# What a Pleckstrin Homology Domain Asks of a Small Helical Binder

The target is a bacterial Pleckstrin homology domain-containing protein from Lentzea. The starting design is a minibinder of 74 residues.

Target sequence: MAKTEVHDGRLVVEFTAWERIFTWRRRLEVPLEAIKAVRREPHPFLTPHGVRIAGAEVAGVGKAGIWRGRRGRQLVAVRSGRTAVWVVTEGYGEVLVTAPDDVIAALEAVT

Starting design: FRITLQDLLDFIREMKENSDEEPDPRFVRSFGRHLGRVIRNVKLSPADRAAIEAEIRRLFDGGDAAVILAFVNQ

A model of the two together, with the target as the first chain:
Amino acid sequence: MAKTEVHDGRLVVEFTAWERIFTWRRRLEVPLEAIKAVRREPHPFLTPHGVRIAGAEVAGVGKAGIWRGRRGRQLVAVRSGRTAVWVVTEGYGEVLVTAPDDVIAALEAVT
Amino acid sequence: FRITLQDLLDFIREMKENSDEEPDPRFVRSFGRHLGRVIRNVKLSPADRAAIEAEIRRLFDGGDAAVILAFVNQ
Repeated sequence: MAKTEVHDGRLVVEFTAWERIFTWRRRLEVPLEAIKAVRREPHPFLTPHGVRIAGAEVAGVGKAGIWRGRRGRQLVAVRSGRTAVWVVTEGYGEVLVTAPDDVIAALEAVT
Repeated sequence: FRITLQDLLDFIREMKENSDEEPDPRFVRSFGRHLGRVIRNVKLSPADRAAIEAEIRRLFDGGDAAVILAFVNQ
């Protein structure tokens, strides 16, 4: 599972090997001031919406990759059966990632 | 961005770990399909391919390994 944290005024996601294969990056950093909206997603397999550009949906495990929805690029790394956070940003697209409850709460507090 | 042999081995190991934590009867075919697609887009030496097949056989029961390898060898 990706390591997701809030650190030094940034949302930081470090992707695992399989997530890296499908997201085409090792790490994502988003300044908190670029975050416009935050939402808990208890059923992340129902999101994202749109066309899969690159990615995998592995039954029983999760999904990772890049989708394109109505508002542009969506970067996804979620585990089956785990709560994710949906983050709308200025300049970094949308991000949907599995995260610990304390990280989600911290993100909610800054928006 | 370049996918290495180690990336593929780590992918296989991570998938096995995740499936052990939360078994799903659809996992083997789902995983095999995505692994096969990734492998078809990576140039692998015969030694690299052998290492991947060995890791699959090491981690998965024979029937499951056979399904995964069928996708890998397409």

The starting design lays two helices against the target. On helix 1, Phe11 sits among the target's Trp18, Ile21 and Phe22, Asp7 forms a salt bridge with the target's Arg20, and Glu14 and Met15 continue the contact. Helix 2 brings Phe27 to the target's Val58 and Val61, while Ser30, His34 and Arg37 hydrogen-bond to the target's backbone between Gly55 and Ala59. Phe1, in a loop, lies against Arg20 and Trp24 of the target.

Everything reported here, structures and effects alike, comes from computational prediction judged at the binding interface, not from measurement. Each step changes two binder residues of the template, the best design so far.

## D24E and R37L

What happens when loop residue Asp24 gains a slightly longer side chain and Arg37, on helix 2, becomes leucine?

The predicted effect is strongly negative, and the template stands. In the template, Asp24 touches the target's Ala59 and Gly60, and Arg37 hydrogen-bonds to the backbone of Gly55. The variant has no reliably predicted placement, so its new contacts cannot be read. One likely factor is that leucine's nonpolar side chain cannot replace arginine's hydrogen bond, though the pair was not separated.

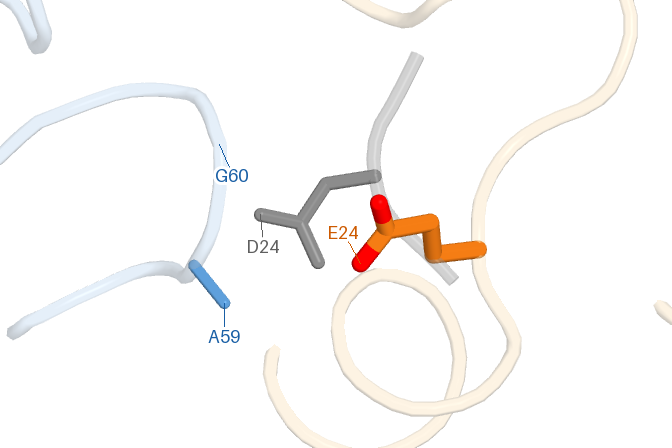
D24E with the target's Ala59 and Gly60, the variant laid onto the template's pose; the old side chain is gray, the new one orange and the target's residues blue. Here and below, any dashes link polar atoms that lie close in one sampled model; the description keeps to bonds found in a majority of the models.

## D7E and F11Q

On helix 1, Asp7 becomes glutamate, keeping its charge, and Phe11 becomes glutamine. Does the helix still suit the target?

The predicted effect is strongly negative, so neither substitution is kept. Asp7 had its salt bridge with the target's Arg20, and Phe11 its place among Trp18, Ile21 and Phe22. The prediction settles on no dependable pose for the variant. A polar glutamine is probably a poor match for that largely nonpolar group, but the share due to D7E is unknown.

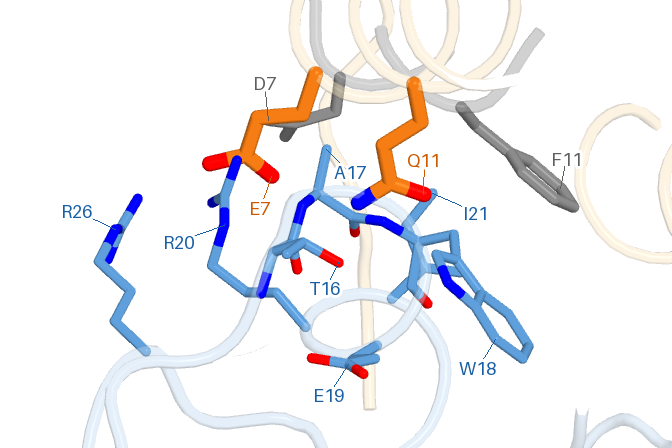
F11Q and D7E beside target residues including Trp18, Arg20 and Ile21, the variant laid onto the template's pose.

## F11L and V38L

Suppose Phe11 stays nonpolar but loses its ring, as leucine, while Val38 on helix 2 grows to leucine. Is nonpolar character enough?

Again the predicted effect is strongly negative, and the template is unchanged. Phe11 and Val38 both touch the target's Ile21 and Phe22, and Phe11 also reaches Trp18. With the variant's position uncertain, the replacements' contacts are unknown. Leucine may fill the space beside these residues less well than an aromatic ring, although V38L could be responsible instead.

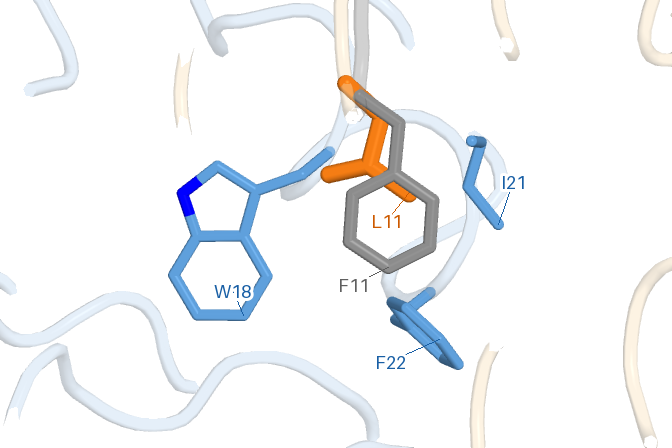
F11L with the target's Trp18, Ile21 and Phe22, the variant laid onto the template's pose.

## E14R and E22A

Glu14 on helix 1 becomes arginine, reversing its charge, and loop residue Glu22 becomes alanine. Can the interface absorb both?

It does not appear to: the predicted effect is strongly negative, and both substitutions are dropped. Glu14 hydrogen-bonds to the target's Thr16 and to the backbone of Ala17 and Trp18, whereas Glu22 only grazes Gly60 and Ser80. No trustworthy pose emerges for the variant. Losing glutamate's several hydrogen bonds is the likelier cause, since Glu22 had little contact to lose.

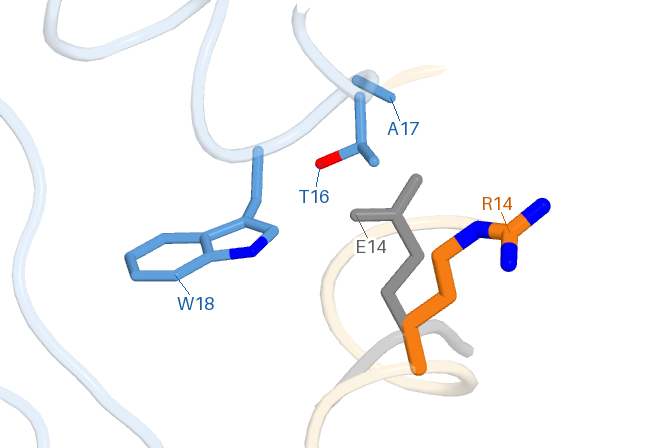
E14R with the target's Thr16, Ala17 and Trp18.

## D7L and V38A

Now Asp7 becomes leucine, giving up its charge, and Val38 shrinks to alanine. What does the exchange do?

The predicted effect is positive, and both substitutions join the template. The salt bridge with the target's Arg20 is gone; Leu7 instead lies against Ala17 and Ile21. Ala38 keeps only slight contact with Ile21 and Phe22. A nonpolar side chain at position 7 plausibly suits these nonpolar neighbors, but the step cannot divide the gain between its two changes.

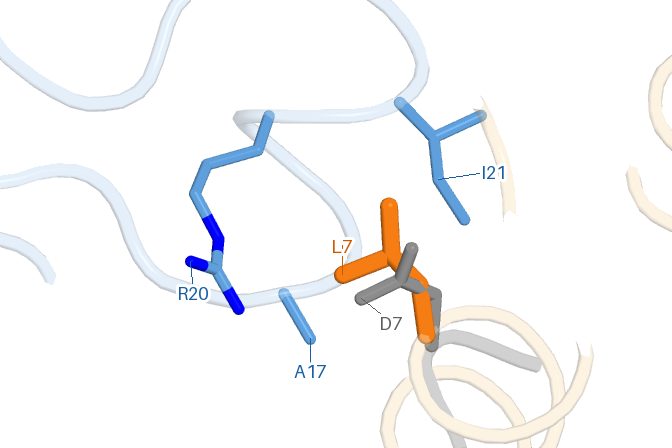
D7L with the target's Ala17, Arg20 and Ile21.

## E17R and N41R

Two residues without steady target contact, Glu17 on helix 1 and Asn41 on helix 2, both become arginine. Does either find something to hold?

The predicted effect is positive, and the template takes on both. Arg41 hydrogen-bonds to the backbone of the target's Ile21 and lies against Trp24. Arg17 still has no steady contact, while His34 gains one with Phe22. Arginine's length may be what lets position 41 reach the target, yet E17R could also contribute in a way the contacts do not show.

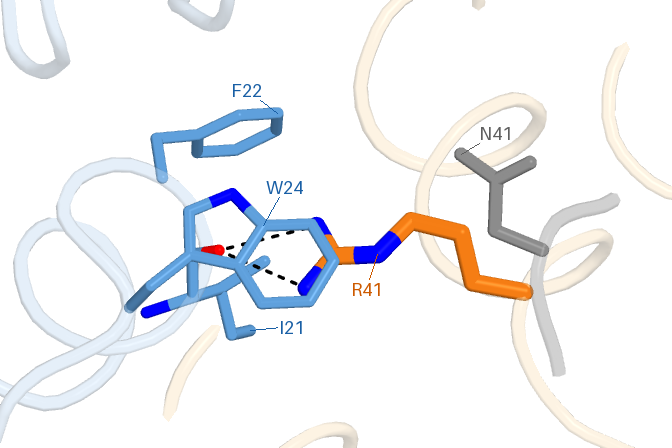
N41R with the target's Ile21, Phe22 and Trp24.

## H34A and D61S

Next, His34 on helix 2 is cut back to alanine, and Asp61, a loop residue away from the target, becomes serine. What is the cost, if any?

The predicted effect is positive, and the template now carries both. This is despite a visible loss: His34 had touched the target's Phe22 and Ala56 and hydrogen-bonded to the backbone of Glu57, whereas Ala34 only skims Phe22, Ala56 and Val58. Position 61 has no steady contact before or after. The contacts do not explain the gain.

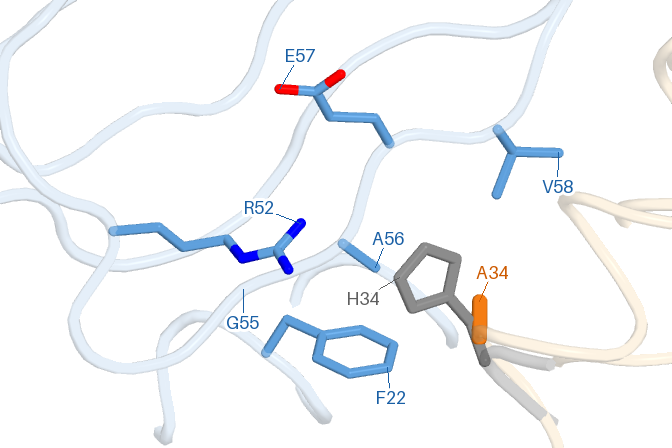
H34A with target residues Phe22, Arg52, Gly55, Ala56, Glu57 and Val58.

## F1V and R41F

The loop residue Phe1 becomes the smaller valine, and Arg41 becomes phenylalanine, swapping charge for an aromatic ring. How do the two ends of this interface respond?

The predicted effect is close to neutral, and the template stays as it was. Val1 keeps contact with the target's Arg20 and Trp24, loses Ile21, and adds Arg25 and Arg26. Phe41 gives up the hydrogen bond to Ile21's backbone but touches Ile21, Phe22 and Trp24. Ile3 and Ala38 also gain contacts, with Ile21 and Phe22 respectively. New nonpolar contact may roughly offset what was lost.

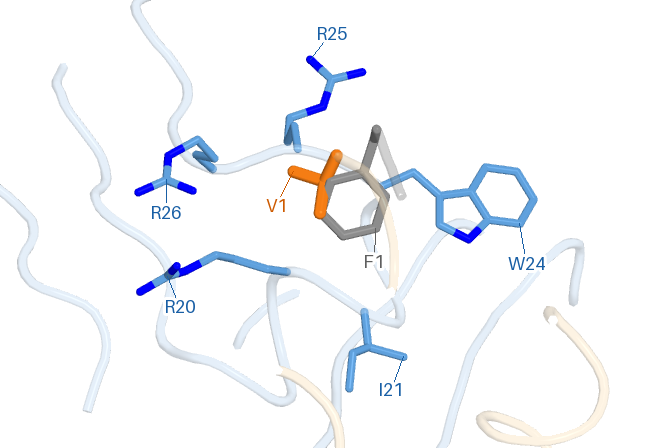
F1V with the target's Arg20, Ile21, Trp24, Arg25 and Arg26.

## F31Q and R37K

On helix 2, Phe31 becomes polar glutamine and Arg37 becomes lysine, which keeps the positive charge. Is that charge what matters at position 37?

The predicted effect is strongly negative, and neither change is adopted. Arg37 touches the target's Phe22 and hydrogen-bonds to Gly55's backbone, even with the like-charged Arg52 nearby; Phe31 makes only light contact with Val58. The variant cannot be placed with confidence. Keeping a positive charge at 37 is evidently not enough to rescue this pair, but F31Q may be the more harmful half.

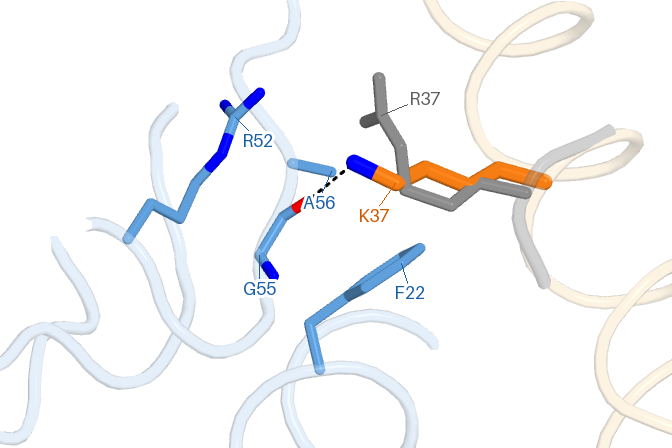
R37K with the target's Phe22, Arg52, Gly55 and Ala56.

## D10A and F11L

F11L returns, this time beside D10A, which removes a charge from helix 1. Does a different partner, in the updated template, change the picture?

The predicted effect is strongly negative, leaving the template alone. Asp10 has only marginal contact with the target's Ala17, while Phe11 still sits among Trp18, Ile21 and Phe22. The variant's pose is too uncertain to interpret. The loss of phenylalanine's larger aromatic surface is a reasonable suspect, though D10A was never tried alone.

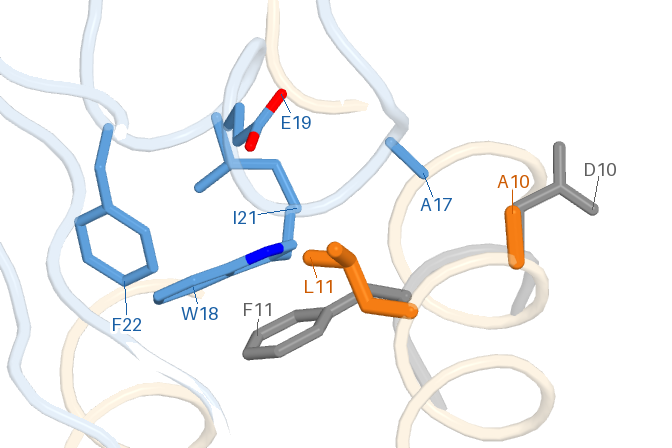
F11L and D10A beside target residues including Ala17, Trp18, Ile21 and Phe22, the variant laid onto the template's pose.

## M15Y and F27M

Met15 on helix 1 becomes tyrosine, and Phe27 on helix 2 becomes methionine. Both face the target's Val58 and Val61, so can they trade character?

The predicted effect is strongly negative, and the template keeps its originals. Tyr15 holds on to Val58 and Val61 but loses Trp18. Met27 leaves both valines for Ala59. Nearby, Asn18 loses its contact with Val61 and its hydrogen bond to Arg79, and Asp24 loses Ala59; Ser30 gains a hydrogen bond to Glu57's backbone. The bulkier, more polar tyrosine may disturb this nonpolar patch, but F27M could equally be to blame.

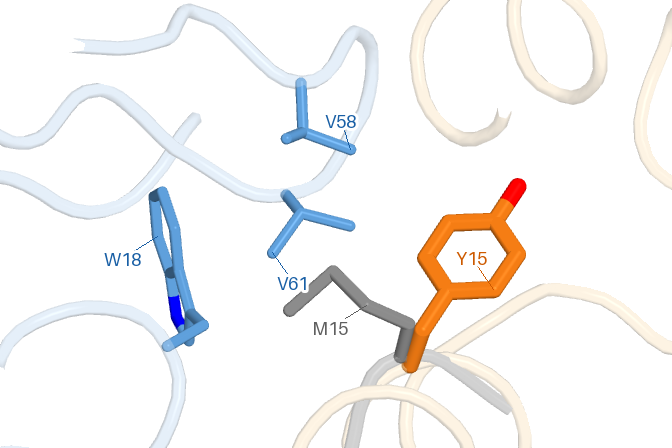
M15Y with the target's Trp18, Val58 and Val61.

## L7F and R37L

Would a larger nonpolar residue at position 7 do more than leucine? Here L7F comes with a second look at R37L.

The predicted effect is strongly negative, so Leu7 and Arg37 remain. Phe7 has only faint contact with the target's Ala17 and Arg20, where Leu7 had lain against Ala17 and Ile21. Leu37 keeps Phe22 but loses the hydrogen bond to Gly55's backbone. Glu14 also loses its hydrogen bond to Trp18's backbone, while Ile3 gains Ile21. Phenylalanine may simply be too large at position 7, with the lost arginine hydrogen bond a second possible cause.

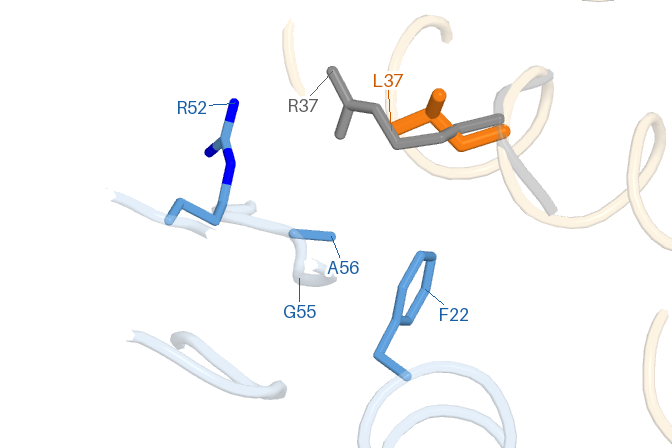
R37L with the target's Phe22, Arg52, Gly55 and Ala56.

## F11L and F31M

Two phenylalanines, Phe11 on helix 1 and Phe31 on helix 2, give way to flexible nonpolar residues. Can the binder spare both rings?

The predicted effect is strongly negative, and the template retains both. Phe11 holds the target's Trp18, Ile21 and Phe22; Phe31 has only a light touch on Val58. The variant yields no pose worth reading. The loss of aromatic rings is the common thread, but which one matters more is not resolved here.

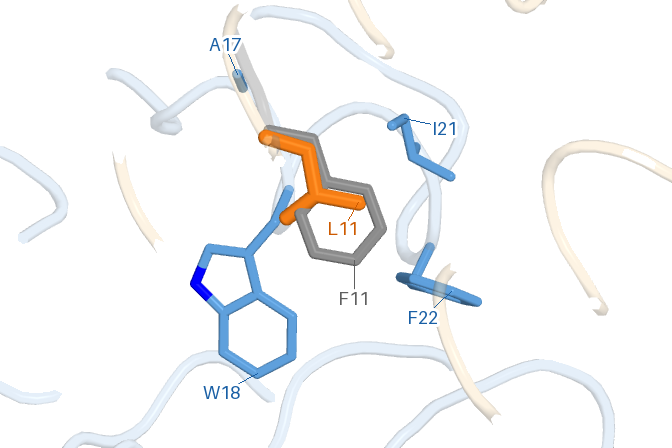
F11L with the target's Ala17, Trp18, Ile21 and Phe22, the variant laid onto the template's pose.

## E22H and R41N

Glu22 in the loop becomes histidine, and Arg41 reverts to the asparagine of the starting design. How much rests on that arginine?

The predicted effect is nearly nil, and the template does not change. Asn41 has no steady target contact, so the hydrogen bond to Ile21's backbone and the contact with Trp24 both vanish. His22 grazes Gly60, much as Glu22 did, and Ile3 gains contact with Ile21. Arg41's contacts may therefore contribute little, unless E22H or the Ile3 contact makes up for them.

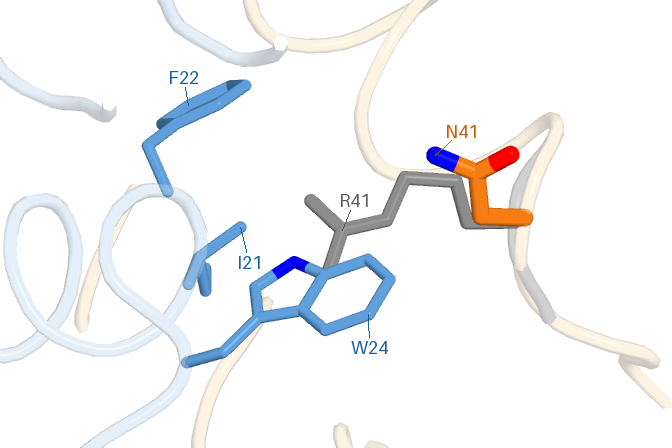
R41N with the target's Ile21, Phe22 and Trp24.

## L7F and S30T

L7F appears once more, now with Ser30 on helix 2 becoming threonine, which adds a methyl group but keeps the hydroxyl. Is there room?

The predicted effect is strongly negative, and the template is kept. Leu7 touches the target's Ala17 and Ile21; Ser30 touches Val58 and hydrogen-bonds to the backbone of Ala59. The variant's placement is not dependable. Added bulk, at either position or both, is a plausible cause.

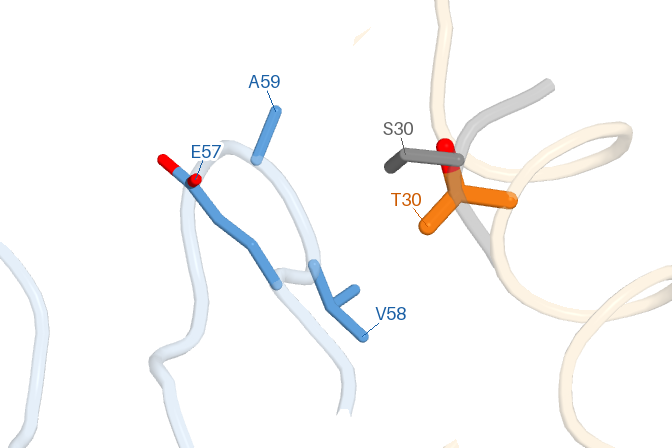
S30T with the target's Glu57, Val58 and Ala59.

## F11Q and E14Y

Phe11 becomes glutamine again, and Glu14 becomes tyrosine, exchanging a charge for an aromatic ring. Can helix 1 find another way to hold on?

The predicted effect is strongly negative, and neither substitution enters the template. The binder settles into a different pose, with Gln11 against the target's Trp24 and Tyr14 against Ala17 and Arg20. Phe11's contacts with Trp18, Ile21 and Phe22 are gone, as are Glu14's hydrogen bonds to Thr16 and to the backbone of Ala17 and Trp18. Tyrosine lacks the carboxylate of glutamate, which may matter, though F11Q clouds the comparison.

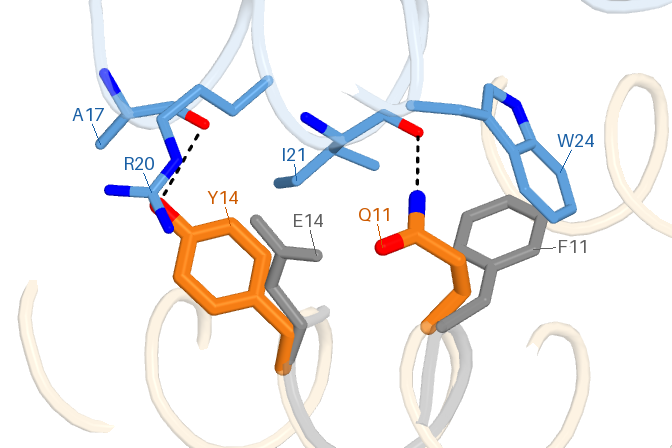
E14Y and F11Q with the target's Ala17, Arg20, Ile21 and Trp24, the old binder laid onto the new pose.

## D24S and F71E

Asp24 becomes the smaller, uncharged serine, and Phe71, on helix 4 and away from the target, becomes glutamate. Is Asp24 needed?

The predicted effect is roughly neutral, and the template again stays put. Ser24 has no steady contact, so those with the target's Ala59 and Gly60 disappear, while Ala34 gains Phe22. Position 71 touches nothing before or after. Asp24's contact may be dispensable, or its loss may be offset elsewhere.

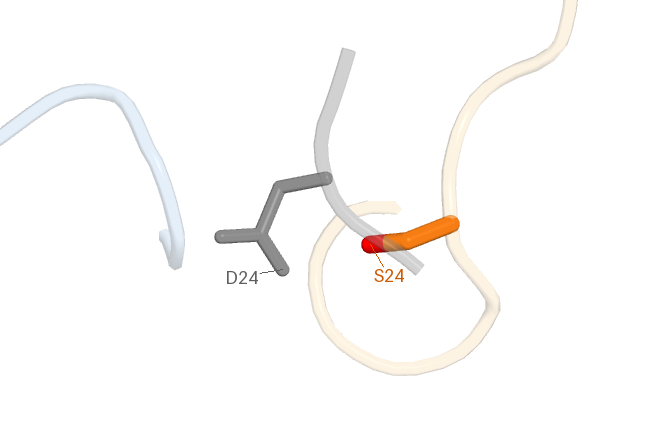
D24S, the old binder laid onto the new pose, with no target residue close enough to be drawn.

## The final design

The best design is the template from H34A and D61S. It carries D7L, E17R, H34A, V38A, N41R and D61S, and its predicted improvement over the starting design is large.

Final design: FRITLQLLLDFIREMKRNSDEEPDPRFVRSFGRALGRAIRRVKLSPADRAAIEAEIRRLFSGGDAAVILAFVNQ

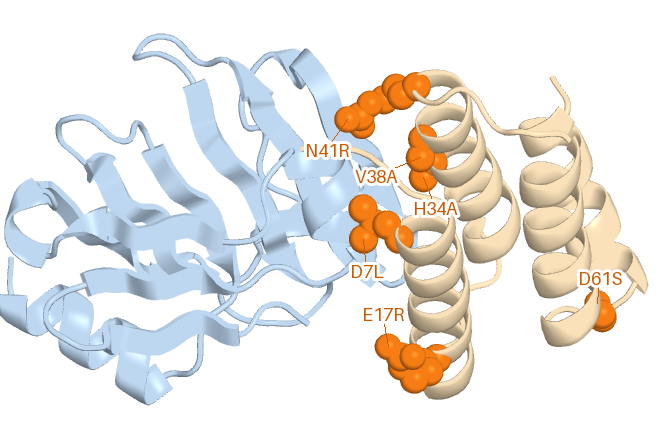
The whole final complex, target pale blue and binder pale orange, with the side chains that differ from the start as orange spheres.

## What this target wants from a binder

The predictions favor a nonpolar core on helix 1. Position 11 appears to want phenylalanine against the target's Trp18, Ile21 and Phe22: leucine and glutamine both accompanied strongly negative effects, though always with a partner. At position 7, leucine fits the favored design, while phenylalanine failed in two pairings and is best avoided. Met15 and Phe27 together cover Val58 and Val61; they were changed only as a pair, so their separate worth is open.

Polar side chains matter at particular points. Glutamate at 14 is favored for its hydrogen bonds near Thr16, with arginine and tyrosine both doing poorly in pairs. Arginine at 37 is favored beside Gly55, since neither leucine nor lysine was tolerated in the combinations tried. Serine at 30 is the safer choice over threonine, on the evidence of one paired test.

Other positions look more forgiving. Alanine is acceptable at 34 and 38, and positions 1, 24 and 41 each took a change with little predicted effect, again in pairs. Contact alone is a poor guide: trimming His34 removed contacts in a step that the predictions favored. The advice, then, is to protect Phe11, Glu14 and Arg37, keep position 7 nonpolar but modest in size, and explore the edges, ideally one substitution at a time.